Side-chain changes in a nanobody against the MI domain of programmed cell death protein 4

The surface covered by this nanobody was a largely helical patch on the MI domain of rat programmed cell death protein 4, where leucines and prolines lay among a few polar residues. All structures and binding effects described here were computed, not measured.

Target sequence: AFEKTLTPIIQEYFEHGDTNEVAEMLRDLNLGEMKSGVPVLAVSLALEGKASHREMTSKLLSDLCGTVMSTNDVEKSFDKLLKDLPELALDTPRAPQLVGQFIARAVGDGILCNTYIDSYKG

Starting nanobody: QVQLVESGGGLVQPGGSLRLSCVASGFTFSTYSVGLVGWFRQAPGKEREGLSLIAISGGGATSYSDSVKGRFTISRDNAKNTVYLQMNSLKPEDTAVYYCVAYLIFGPGSYDYWGQGTQVTVSS

Backbone model:
Amino acid sequence: AFEKTLTPIIQEYFEHGDTNEVAEMLRDLNLGEMKSGVPVLAVSLALEGKASHREMTSKLLSDLCGTVMSTNDVEKSFDKLLKDLPELALDTPRAPQLVGQFIARAVGDGILCNTYIDSYKG
Amino acid sequence: QVQLVESGGGLVQPGGSLRLSCVASGFTFSTYSVGLVGWFRQAPGKEREGLSLIAISGGGATSYSDSVKGRFTISRDNAKNTVYLQMNSLKPEDTAVYYCVAYLIFGPGSYDYWGQGTQVTVSS
Repeated sequence: AFEKTLTPIIQEYFEHGDTNEVAEMLRDLNLGEMKSGVPVLAVSLALEGKASHREMTSKLLSDLCGTVMSTNDVEKSFDKLLKDLPELALDTPRAPQLVGQFIARAVGDGILCNTYIDSYKG
Repeated sequence: QVQLVESGGGLVQPGGSLRLSCVASGFTFSTYSVGLVGWFRQAPGKEREGLSLIAISGGGATSYSDSVKGRFTISRDNAKNTVYLQMNSLKPEDTAVYYCVAYLIFGPGSYDYWGQGTQVTVSS
């Protein structure tokens, strides 16, 4: 249900680039504890897509953080992505590189602390 | 400099077993918070195929492709900086060059390193 609801929203975002529209839709869904699933899904879809979708995903995370989700929600998202990485990398060999790039961008955007990777414990 | 050196390949009959080793140098598994080590293979005329990966941090989570699940087992020995692939019930379609890979993520960077490969040939 979570993925069925959110996948169309993120795919529409990839078509039109309206981060405010995504934020409004997420507020309406009142996701609670499931907020950290949004960056997981967005990154996962962008791994299958074009480089433009990956840039749009980084911009989305930057715009959503501090409005509809916290830095803690984003950290939980990346924790999940890193935990899933052995499976992701079998089918998408570039997944470790790309997830690393998403994390680096999030650090550069001020979403994640520059010690996030070194502090990650699995 | 990071190096990965595979060994243990060779000629084996169908149904046989081989154990591949990959010794890493230039980094120590336990130094990195995030990384994966594991195995891909490539048969002539085919795309490189992911077989099995093991996380170098945390509890050492593993993954296996459907084509090898139940027949191949990945393991690692941090003291020897080595990852292994135990290959059982080998079939002719397992014939390929087997590559060790390491993915390292630290700070703002990410790096992947590949060995030169070891040939596995399954033929009667």

Numbering runs sequentially along each chain. At the start, the binder's CDR1 placed Ser33 against target Asp118, Val34 against target Leu82, Ile117 and Tyr120, and Leu36 against target Leu85 and Pro86. Binder Leu53 and Ser63 covered the target from Pro86 to Leu90, binder Phe40 met target Pro93, and CDR3 residues Tyr103 and Ile105 met target Pro96. Each round mutated the best design so far, called the incumbent.

Round 1 changed binder Leu36 to Met, Tyr103 to Val and Ser110 to Thr. Were the binder to take on all three, the predicted result would be a large loss of binding. Met36 reached further, to target Ala89 and Pro96, Val103 still met Pro96, and Thr110 in CDR3 settled against target Pro96 and Gln97. However, the binder shifted, and its Val34 and Ile105 lost target Ile117 and Pro96, respectively. No single mutation could be blamed, and none was kept.

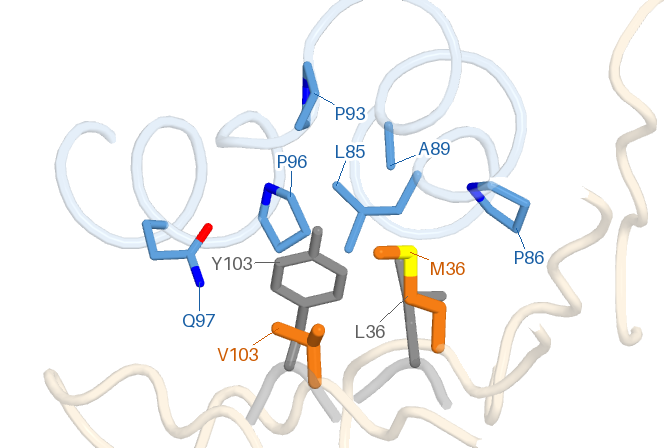
Binder Leu36 to Met and Tyr103 to Val near target Leu85, Pro86, Ala89 and Pro96, with old side chains gray, new ones orange and target residues blue. Each close-up shows one of several predicted models, with close polar atoms joined by dashes; a bond that most other predictions lack is treated as absent in the text.

Round 2 changed binder Tyr103 to Trp. This variant's affinity was estimated to be close to the incumbent's. The larger ring kept target Pro96 and added Pro93, while binder Ile105 lost its contact with Pro96. Another aromatic ring seemed acceptable against these prolines, but the starting design stayed.

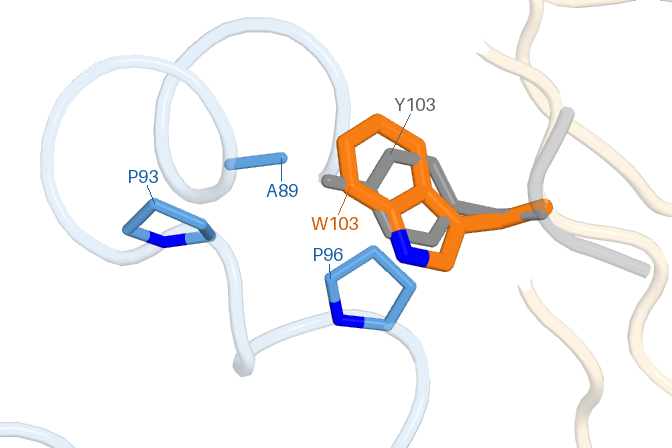
Binder Tyr103 to Trp, with target Ala89, Pro93 and Pro96.

Round 3 changed binder Leu36 to Trp. Compared with the incumbent, this binder showed a slight gain in predicted affinity. Trp36 retained target Leu85 and Pro86 and extended to Leu82, which binder Val34 gave up. Framework Gly50 also formed a backbone-to-backbone hydrogen bond with target Leu90. The broad indole plausibly suited this nonpolar patch, though packing lost elsewhere may have limited the benefit. Trp36 was carried forward.

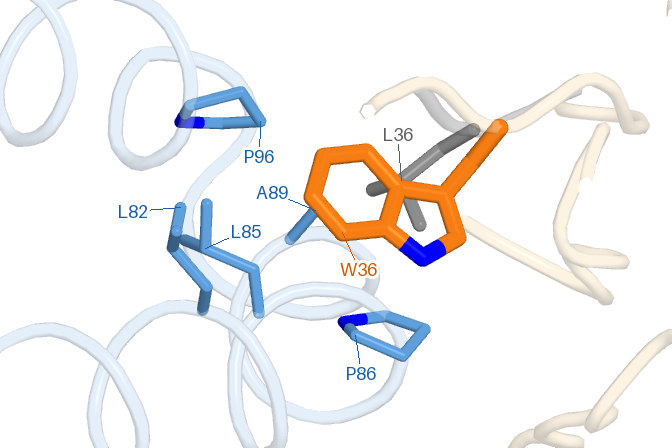
Binder Leu36 to Trp, with target Leu82, Leu85 and Pro86.

Round 4 changed binder Trp36 to Ile, which left modelled affinity about the same. Ile36 held target Leu85 and Pro86 but not Leu82, which binder Val34 covered again. That compensation may explain why a smaller hydrophobic residue served about as well. The incumbent kept Trp36.

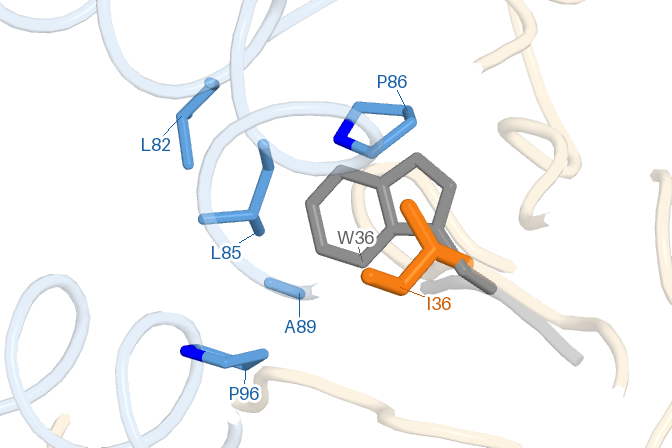
Binder Trp36 to Ile, with target Leu82, Leu85 and Pro86.

Round 5 changed binder Tyr103 to Ala, and the expected result was a large loss of binding. In the incumbent, the tyrosine lay against target Ala89 and Pro96 and hydrogen-bonded to the backbone of target Pro93. Alanine has neither the ring nor the hydroxyl for this role. The variant could not be placed reliably on the target, so that explanation remained tentative. Tyr103 stayed.

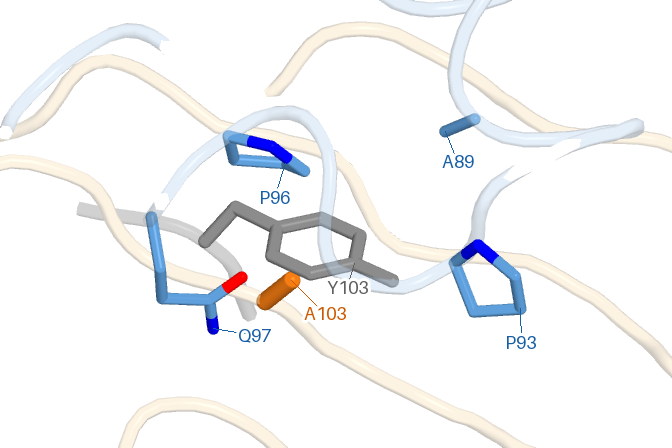
Binder Tyr103 to Ala, with target Ala89, Pro93, Pro96 and Gln97.

Round 6 changed binder Tyr103 to Ile. The variant's affinity was estimated to be far below the incumbent's. Isoleucine still touched target Pro96 but lost Ala89 and the hydrogen bond to Pro93, and binder Phe40 also came away from Pro93. Since tryptophan had been tolerated, the position appeared to need a large aromatic ring more than hydrophobicity alone. The mutation was dropped.

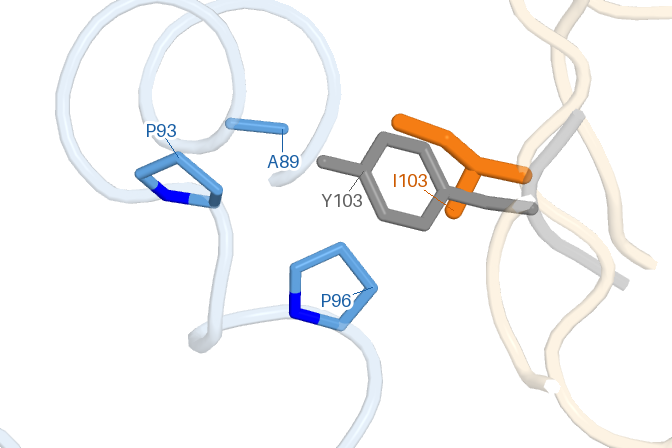
Binder Tyr103 to Ile, with target Ala89, Pro93 and Pro96.

Round 7 changed binder Leu53, in CDR2, to Thr. Relative to the incumbent, this binder showed a large loss of computed affinity. Leucine had rested on target Pro86 and Leu90, a nonpolar surface that the shorter, more polar threonine would probably cover poorly. No dependable model of the complex emerged to confirm this, and Leu53 remained.

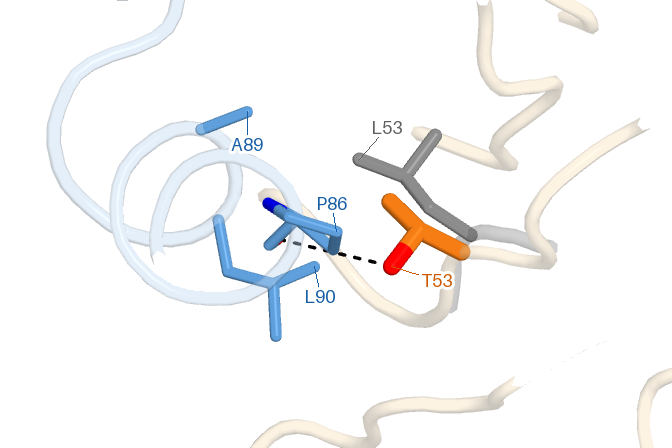
Binder Leu53 to Thr, with target Pro86, Ala89 and Leu90.

Round 8 changed binder Leu53 to Trp, which sharply lowered predicted affinity. The binding geometry was again uncertain, leaving no new contacts to interpret. Tryptophan may have been too bulky for the space beside target Pro86 and Leu90. Together with threonine, it suggested a site with narrow requirements, and leucine was retained.

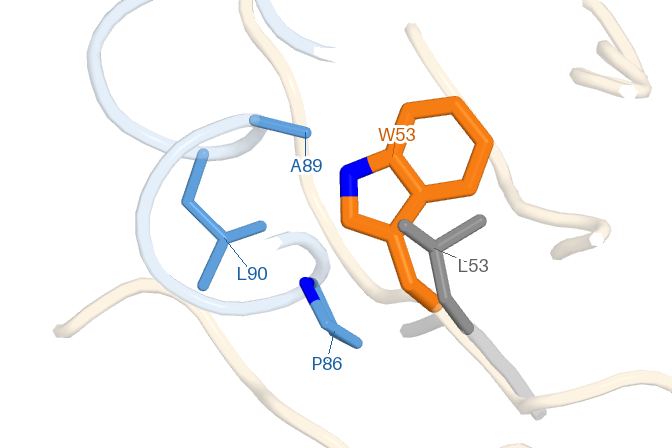
Binder Leu53 to Trp, with target Pro86, Ala89 and Leu90.

Round 9 changed binder Phe106, in CDR3, to Thr, and the predicted result was improved binding. Both side chains only grazed target Ile117, so their own contacts did not explain the gain. Elsewhere, binder Val34 regained target Leu82, binder Ile105 met target Gly100, and binder Ser110 settled against target Gln97, perhaps because the loop sat differently. Thr106 joined the incumbent.

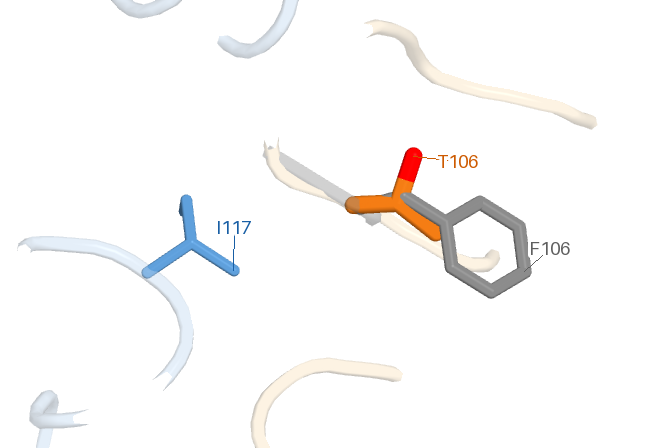
Binder Phe106 to Thr, with target Ile117.

Round 10 changed binder Thr31 to Ser, Gly107 to Thr and Ser110 to Gly. This variant's affinity was estimated to be higher than the incumbent's. Position 31 in CDR1 made no lasting target contact either way. In CDR3, Gly107 had only brushed target Ala104 and Ile117, whereas Thr107 hydrogen-bonded to the backbone of target Asn114. Gly110 gave up serine's packing on target Gln97 and its hydrogen bond to that residue's backbone. The credit could not be divided, and all three mutations were kept.

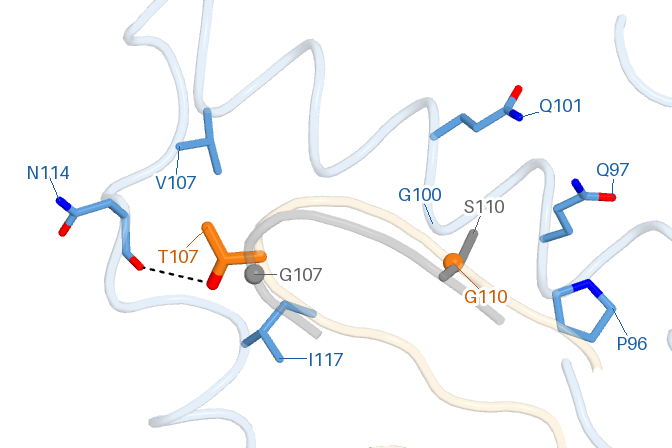
Binder Ser110 to Gly and Gly107 to Thr, with target Pro96, Gln97, Gly100, Asn114 and Ile117.

Round 11 changed binder Leu53 to Ile, Thr106 to Leu and Tyr111 to Leu. Against the incumbent, this binder showed a large loss of predicted affinity. Ile53 added target Ala89, Leu106 pressed on target Ile117, and CDR3 position 111 still had no stable target contact. Yet framework Gly50 and Ser63 lost their hydrogen bonds to the backbone of target Leu90 and Pro86. Isoleucine's branching near the backbone might have disturbed that region, but its effect was not isolated. The set was discarded.

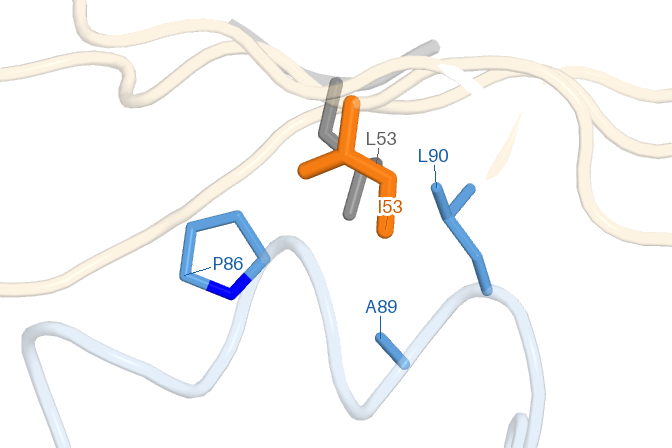
Binder Leu53 to Ile, with target Pro86, Ala89 and Leu90.

Round 12 changed binder Pro108, in CDR3, to Ser, which slightly raised modelled affinity. Either residue only skimmed target Ala104. Neighbouring Thr107 exchanged its hydrogen bond to target Asn114 for packing on target Ile117, which binder Ile105 released. Removing proline's rigid ring may have eased the loop, though these contacts offered no clear explanation. Ser108 was carried forward.

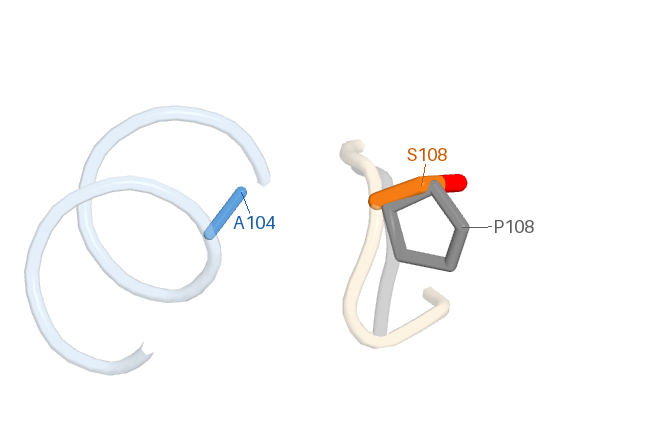
Binder Pro108 to Ser, with target Ala104.

Round 13 changed binder Gly110 to Gln. Were the binder to adopt it, the expected result would be weaker binding. Where glycine had made only glancing contact, glutamine lay against target Gln97, Gly100 and Gln101 and hydrogen-bonded to the Gly100 backbone. Meanwhile, binder Tyr103 lost target Ala89. Fitting a long polar side chain against this helix may have cost more than the new contacts returned. Gly110 stayed.

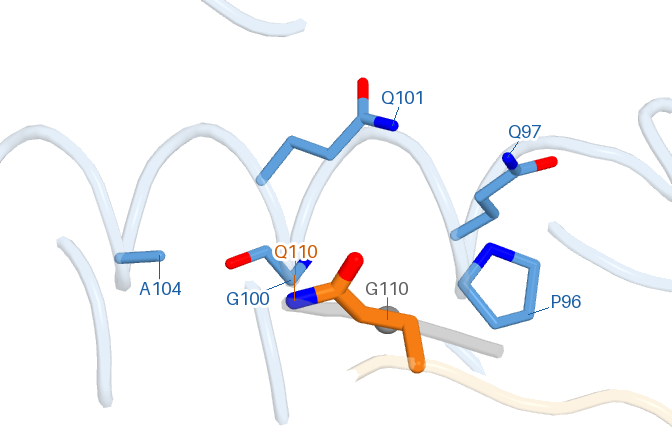
Binder Gly110 to Gln, with target Gln97, Gly100 and Gln101.

Round 14 changed binder Thr106 to Tyr. The variant's affinity was estimated to be near the incumbent's. Tyrosine, like threonine, scarcely reached target Ile117, where binder Ile105 took over from Thr107. Tolerance of this ring argued against size alone explaining the earlier benefit of replacing phenylalanine. Thr106 was retained.

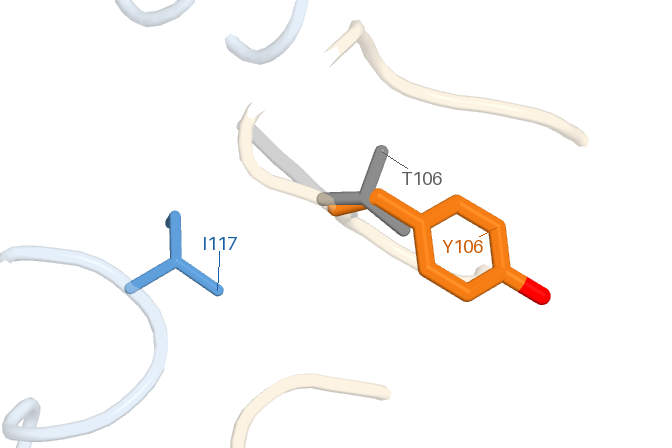
Binder Thr106 to Tyr, with target Ile117.

The best design was the one from round 12, predicted to bind far better than the start. It carried Thr31 to Ser, Leu36 to Trp, Phe106 to Thr, Gly107 to Thr, Pro108 to Ser and Ser110 to Gly.

Final nanobody: QVQLVESGGGLVQPGGSLRLSCVASGFTFSSYSVGWVGWFRQAPGKEREGLSLIAISGGGATSYSDSVKGRFTISRDNAKNTVYLQMNSLKPEDTAVYYCVAYLITTSGGYDYWGQGTQVTVSS

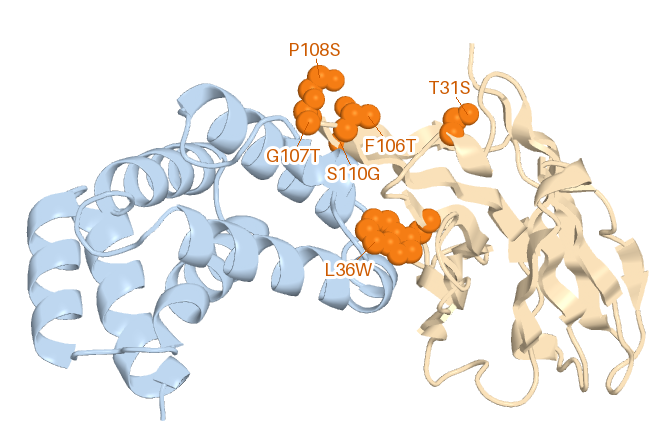
The whole final complex, with the target pale blue, the binder pale orange and side chains that differ from the start as orange spheres.

For this target, the predictions favored well-fitted nonpolar side chains supported by hydrogen bonds to the target backbone. The clearest preferences were an aromatic residue at binder position 103, facing target Pro93 and Pro96, and leucine at binder position 53, facing target Pro86 and Leu90. Binder position 36 accepted several hydrophobic residues over target Leu85 and Pro86, with tryptophan slightly ahead of leucine. Binder Val34, Phe40, Gly50, Ser63 and Ile105 also held the interface but were never varied. In CDR3, the predictions favored the combination of small polar residues at 106 to 108 and glycine at 110, although tyrosine was tolerated at 106. They disfavored alanine or isoleucine at 103, threonine or tryptophan at 53, and glutamine at 110, where added contacts came with weaker predicted binding.